# Pairing a nanobody with an exposed strand of a biotin/lipoyl-containing protein

An exposed β-strand offers backbone hydrogen bonds to any loop that can lie alongside it, but that loop must also fit its side chains among polar, charged and greasy neighbours. This was the problem posed to a nanobody by a biotin/lipoyl-containing protein from *Pseudoramibacter alactolyticus*. Every structure and binding outcome here was computed, not measured.

Target sequence: MRMGAFRDIPSVILQRHRRCGIAKQFGKEQSMKQINMPKYGATMEEGEVTKWLVKVGDKVEKGDPIAEIESEKLSNTLEALESGTVKELLVEEGGEAKVGDPIMILE

Starting nanobody: QVQLQESGGGLVQAGGSLRLSCAASGSTSIIASMGWYRQAPGKQRELVAVIEGEKTTYADSVKGRFTISRDNAKNTVYLQMDSLRPEDTAVYYCNAELDPYLGFTYWGQGTQVTVSS

This is the structural model for those sequences.
Amino acid sequence: MRMGAFRDIPSVILQRHRRCGIAKQFGKEQSMKQINMPKYGATMEEGEVTKWLVKVGDKVEKGDPIAEIESEKLSNTLEALESGTVKELLVEEGGEAKVGDPIMILE
Amino acid sequence: QVQLQESGGGLVQAGGSLRLSCAASGSTSIIASMGWYRQAPGKQRELVAVIEGEKTTYADSVKGRFTISRDNAKNTVYLQMDSLRPEDTAVYYCNAELDPYLGFTYWGQGTQVTVSS
Repeated sequence: MRMGAFRDIPSVILQRHRRCGIAKQFGKEQSMKQINMPKYGATMEEGEVTKWLVKVGDKVEKGDPIAEIESEKLSNTLEALESGTVKELLVEEGGEAKVGDPIMILE
Repeated sequence: QVQLQESGGGLVQAGGSLRLSCAASGSTSIIASMGWYRQAPGKQRELVAVIEGEKTTYADSVKGRFTISRDNAKNTVYLQMDSLRPEDTAVYYCNAELDPYLGFTYWGQGTQVTVSS
């Protein structure tokens, strides 16, 4: 479902903030890039990160594969849209996220 | 790539007004929406307002007091904040979300708003 308005900060990211200081990272001097669960099909509402192809600290370039994503109807390799250094993986392998929920932070 | 530059934060007395600006530069044609979020010390970041096309959405706590608007020619989004209260004190962050199929959000570095009584 494509929301007609963007939601509040996703419930998943709010719940995960209780684990560590991700909110402090958003206040740093440099801009942060947030990768969210993409919408691969018109009816896709959530996906599973079946495999991370990168780890925290890895430097990625635009076009690099970063994760394998599955939904009930399809699977795709997620590629980086921009270069950066992997700051945090917000979903464990095998974990699910709703479309639009954050799954990785690049810096 | 997209860069966001926030401005307009500062110190203001309760009941006063501020206008925040967020200028987007770079590959701005791929931006689907822009918005404002805020984070007070010890609190989780929360939505304040989002604009997508002509559609605006506001958090309940700011409805009637805050207005989000956009100048498409300047790729700049504004947050007019009126009737400010001490509980509006926070770091305000601009974001830009790309089309959901791309799954990508850019965040600004934040601008401090402090409302004193």

Numbering runs sequentially along each chain, without an antibody scheme. Initially, the binder's CDR3 and the adjoining framework ran along the target strand, with binder G103, T105 and W107 making backbone hydrogen bonds to target N36, Q34 and M32, respectively. Each candidate was built on the best design so far and compared with it.

## G103→S

Predicted binding after G103→S was worse than that of the starting design. This CDR3 glycine had bonded through its backbone to target N36, and with serine no reliable pose emerged. The site may lack room for a side chain, or need a backbone conformation that favors glycine.

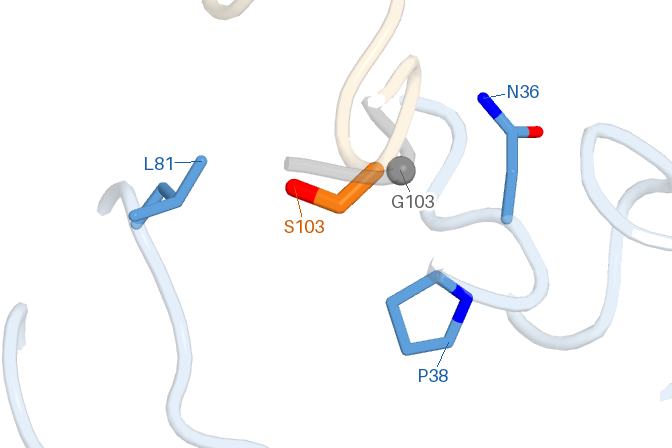
G103→S near target N36, P38 and L81, with old side chains gray, new ones orange and target residues blue. Each close-up shows one of several predicted models, with close polar atoms joined by dashes; the text counts only contacts that most of the models share.

## D99→E/G103→L/Y106→W

For D99→E/G103→L/Y106→W, the calculation gave much weaker binding. Within CDR3, D99 had lacked a steady contact, G103 had paired with target N36, and Y106 had rested against target K33 and E82, hydrogen-bonding to the latter. The complex could not be placed with confidence. Losing the glycine or the tyrosine hydroxyl could have mattered, but the effects were inseparable.

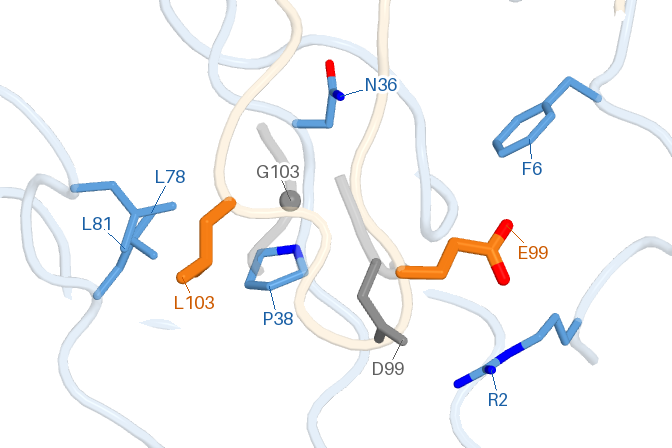
G103→L and D99→E overlaid on the earlier pose, near target F6, N36, P38 and L81.

## E97→W/L98→F/T105→Y

The binder received E97→W/L98→F/T105→Y, and its predicted binding was severely impaired. In CDR3, E97 had made no lasting contact, L98 had grazed target L81, and T105 had engaged target Q34 and N36. No convincing pose remained. Three new aromatic rings may have overcrowded the loop, though none could be blamed individually.

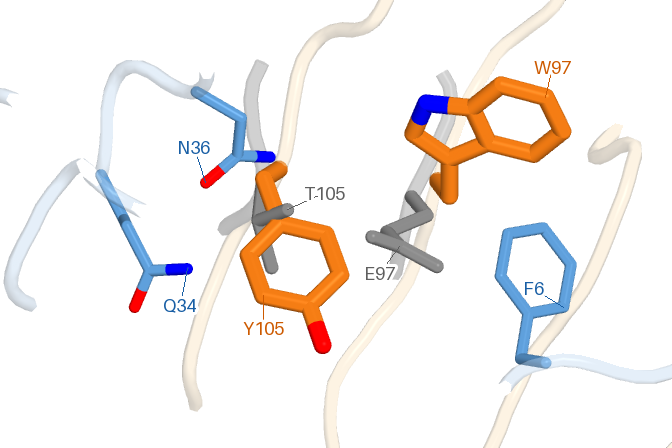
T105→Y and E97→W overlaid on the earlier pose, near target F6, Q34 and N36.

## P100→D

When P100→D was introduced, modelled binding weakened sharply. The CDR3 proline had made a backbone hydrogen bond to target K39. Aspartate might seem a good neighbour for lysine, yet it gave no dependable pose, perhaps because the proline ring had held the backbone in position.

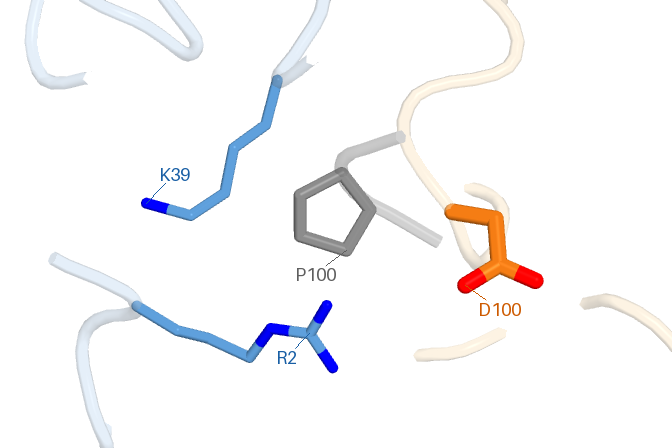
P100→D overlaid on the earlier pose, near target R2 and K39.

## F104→L

Swapping in F104→L left a roughly equal binder in the prediction. This CDR3 phenylalanine had lain against target K33, I35, L81 and E82, whereas leucine, in a shifted pose, reached only L81 and E82. A smaller hydrophobic group apparently sufficed, but with no gain the starting design stayed in place.

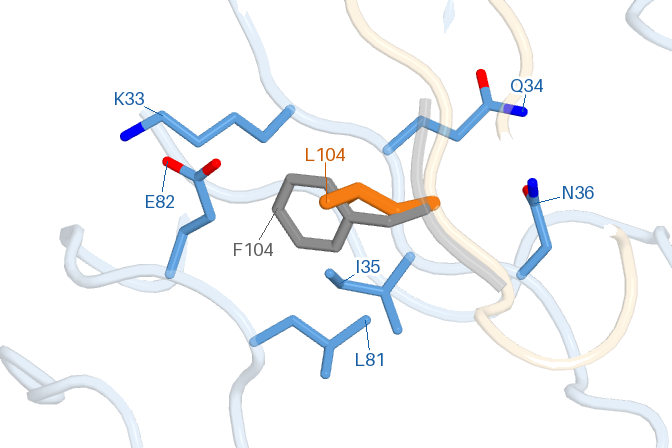
F104→L among target K33, I35, L81 and E82.

## L98→S/L102→P/Y106→F

With L98→S/L102→P/Y106→F, the computed hold on the target was far looser. Both CDR3 leucines had touched target L81, L98 only lightly, and Y106 had hydrogen-bonded to target E82. The model settled on no trustworthy arrangement. Reduced greasy contact, a constrained backbone and the missing hydroxyl were all possible causes.

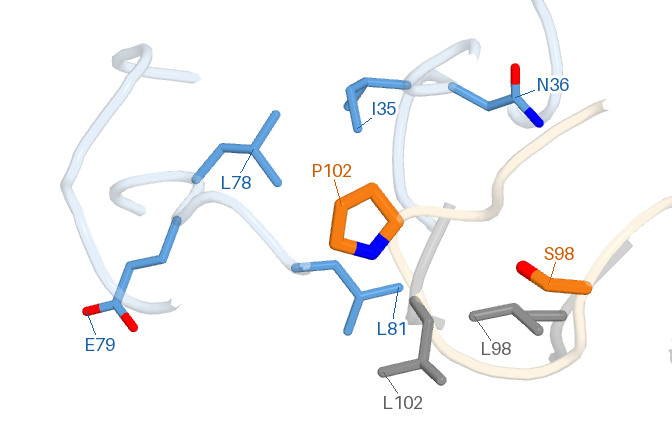
L102→P and L98→S near target I35, N36 and L81.

## T105→A

Predicted binding after T105→A was better than that of the best design so far. Alanine kept the backbone bond to target Q34 but gave up threonine's packing against Q34 and its hydrogen bond to target N36, and the pose shifted. Lost contacts cannot explain a gain, but removing a branched side chain may have let the strands settle together. The mutation was carried forward.

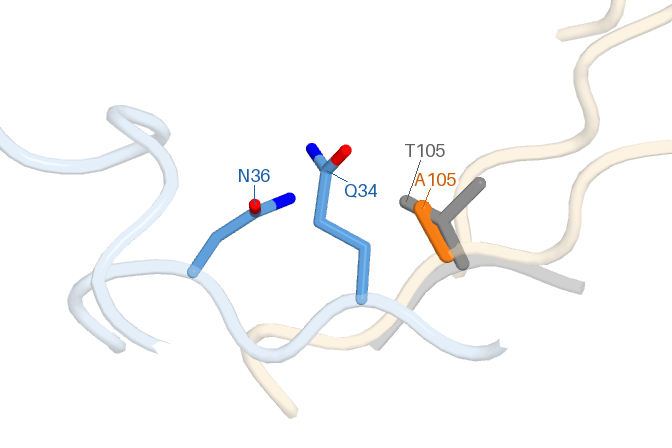
T105→A beside target Q34 and N36.

## T57→L

The calculation for T57→L gave tighter binding. This CDR2 threonine had made no steady contact, while leucine packed against H17 and R18 in a target helix, plausibly using the ring face and the arginine's aliphatic stem.

The pose moved again. Binder S33 met target I13, and binder Y37 both packed against and hydrogen-bonded to target H17, although binder Y101 left target K39. The gain may have come from this broader engagement of the helix. L57 was retained.

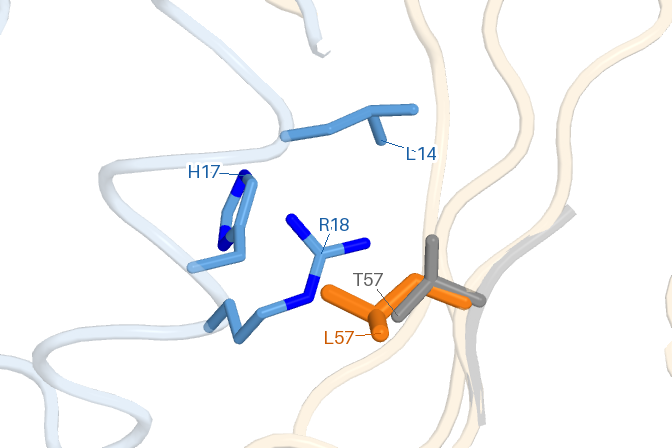
T57→L near target L14, H17 and R18, with the old binder laid onto the new pose.

## K55→T/E97→D/Y101→S

The next candidate carried K55→T/E97→D/Y101→S, and predicted binding was enhanced. In CDR2, T55 touched target L14 as lysine had. In CDR3, D97 preserved the packing on target I13 and the salt bridge to target R16 that E97 had by then acquired. S101 only brushed target P38 and K39, whereas tyrosine had leaned on target Y40.

These contacts did not account for the improvement, and no single mutation could take credit. All three were kept.

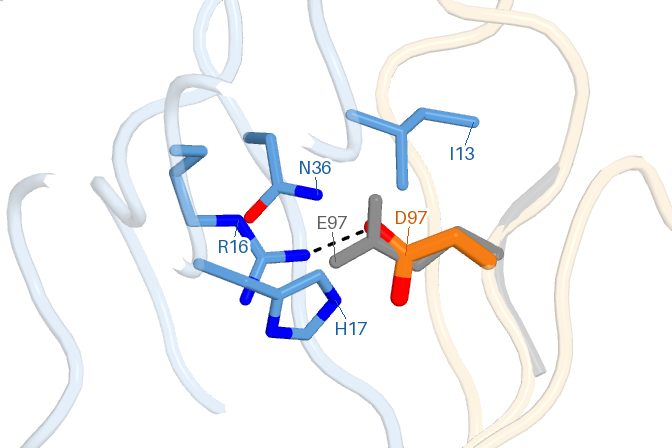
E97→D near target I13, R16, H17 and N36.

## E52→I/T55→Y/D97→S

Once E52→I/T55→Y/D97→S went in, modelled binding fell steeply and no credible pose was found. Binder E52, in CDR2, had hydrogen-bonded to target S11 and packed against I13 and L14. Isoleucine could not make that side-chain bond, serine at 97 could not form the salt bridge to target R16, and tyrosine at 55 added bulk beside target L14. Any of these could have contributed.

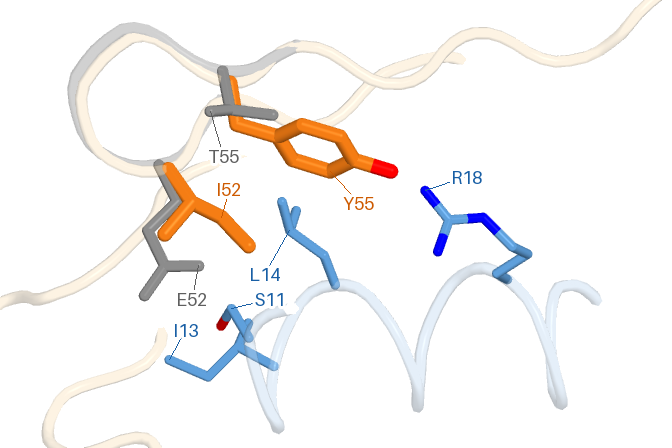
E52→I and T55→Y overlaid on the earlier pose, near target S11, I13, L14 and R18.

## A105→S

Substituting A105→S left predicted binding about the same. Serine kept the backbone bond to target Q34 and restored both the packing on Q34 and the hydrogen bond to target N36. Binder D97 also gained a hydrogen bond to target H17. The new polar contacts may only have repaid the cost of displacing water, and alanine stayed.

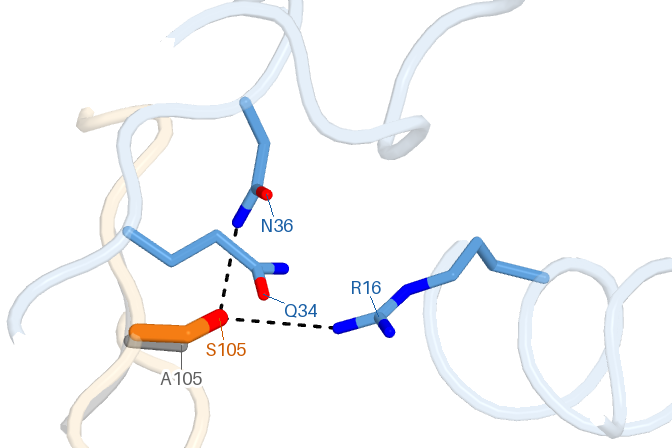
A105→S near target R16, Q34 and N36.

## L102→P

With L102→P alone, the computed grip was much looser. The CDR3 leucine had just skimmed target P38. Proline packed against target L81, and binder A105 gained contact with target Q34, but binder P100 lost its backbone bond to target K39 and binder E52 lost contact with target I13. Proline probably bent the loop in a way that the extra packing could not offset.

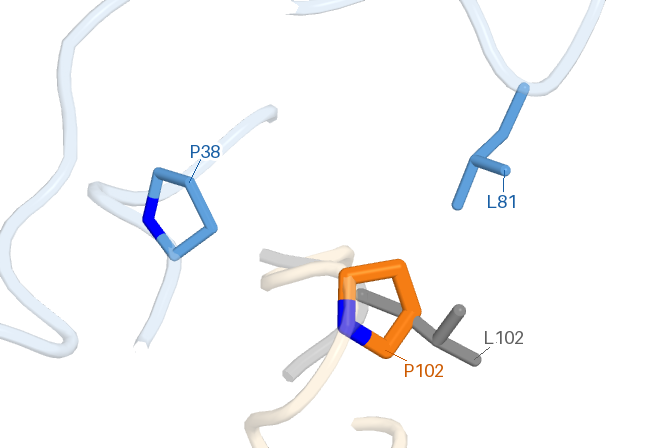
L102→P near target P38 and L81.

## G103→R

Predicted binding after G103→R was far below that of the best design so far. Where glycine had paired with the backbone of target N36, the long, charged arginine gave no well-defined complex. As with serine, crowding or backbone strain was a reasonable explanation.

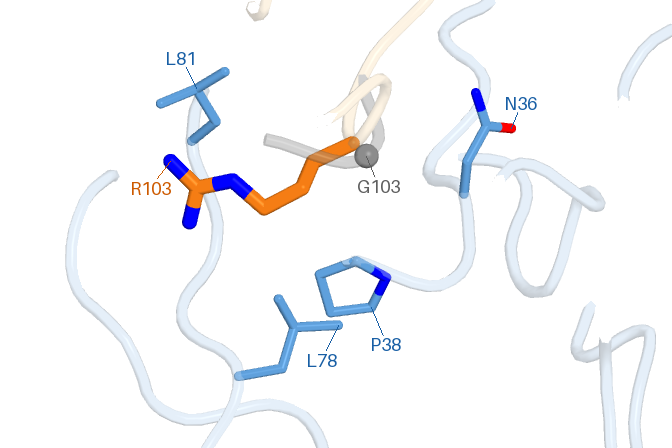
G103→R near target N36, P38, L78 and L81.

## A105→H

For A105→H, the calculation gave much weaker binding. Alanine had bonded to the backbone of target Q34, but histidine left the pose uncertain. Since alanine, serine and threonine had all been accommodated, the ring was probably too large.

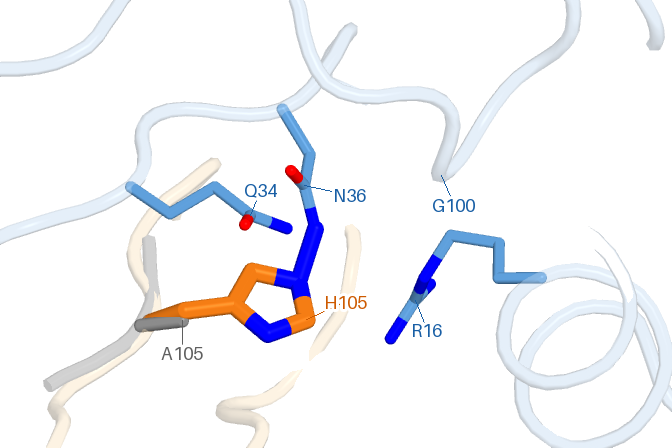
A105→H near target R16, Q34 and N36.

## G103→L

The binder received G103→L on its own, and predicted binding was badly impaired. No secure pose replaced the one in which glycine bonded to target N36. Leucine was therefore disruptive even without its earlier companion mutations, which suggested that charge was not the issue here.

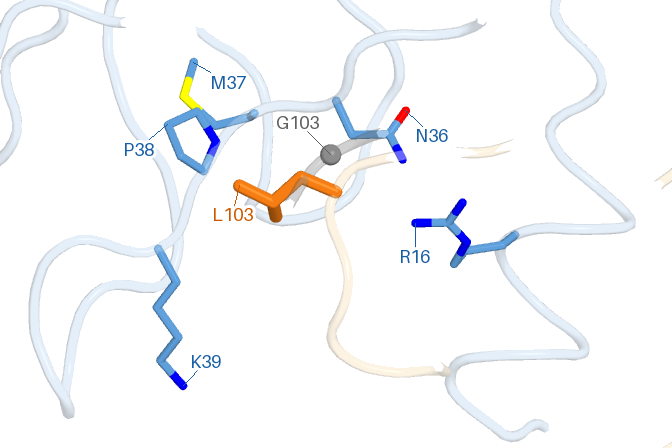
G103→L near target R16, N36, P38 and K39.

## G103→I

When G103→I was introduced, modelled binding again dropped heavily, and the pairing with target N36 gave way to an unresolved pose. Isoleucine branches next to the backbone, so it would aggravate either crowding or conformational strain.

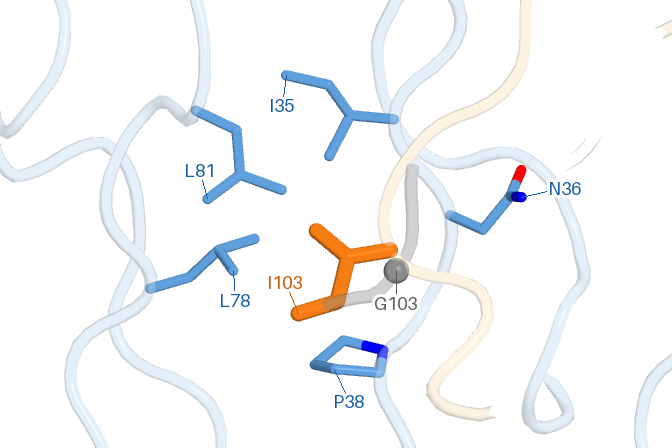
G103→I near target I35, N36, P38 and L81.

## F104→D

Swapping in F104→D left a far weaker binder in the prediction, with no reliable pose. Phenylalanine had covered target K33, I35, L81 and E82. Since leucine had been tolerated, the likely trouble was a carboxylate placed against hydrophobic residues and near the negative charge of E82.

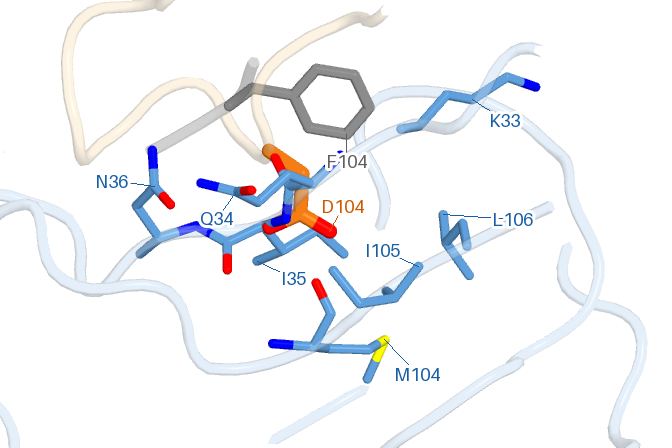
F104→D overlaid on the earlier pose, near target K33, Q34 and I35.

## The resulting design

The best design overall carried K55→T/T57→L/E97→D/Y101→S/T105→A. It was predicted to bind far better than the starting nanobody, although its modelled interface was only moderately confident.

Final sequence: QVQLQESGGGLVQAGGSLRLSCAASGSTSIIASMGWYRQAPGKQRELVAVIEGETTLYADSVKGRFTISRDNAKNTVYLQMDSLRPEDTAVYYCNADLDPSLGFAYWGQGTQVTVSS

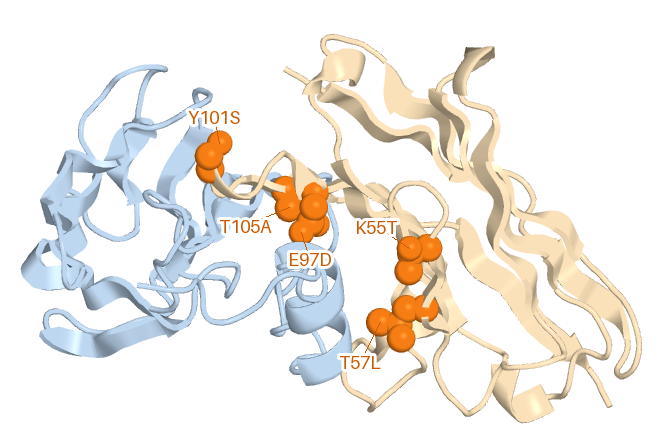
The final complex, with the target pale blue, the binder pale orange and the side chains that differ from the start shown as orange spheres.

## What this target wants from a binder

The predictions favored a loop whose backbone could pair with the target, through binder P100, G103, A105 and W107 to target K39, N36, Q34 and M32, respectively. That meant proline at 100, glycine at 103 and a small residue, alanine or serine, at 105. Binder position 104 suited a hydrophobic side chain, phenylalanine or leucine, against target L81 and E82. Binder Y106 also bonded to E82, but was never changed alone.

On the target helix, the predictions favored leucine at binder 57 against H17 and R18. The best design also used binder Y37 against target H17, E52 against target S11, and an acid at 97 against target R16, though their separate contributions remained untested.

The changes to avoid, by these predictions, were aspartate at binder 100 or 104, proline at 102, any of the side chains tried at 103, and a bulky ring at 105.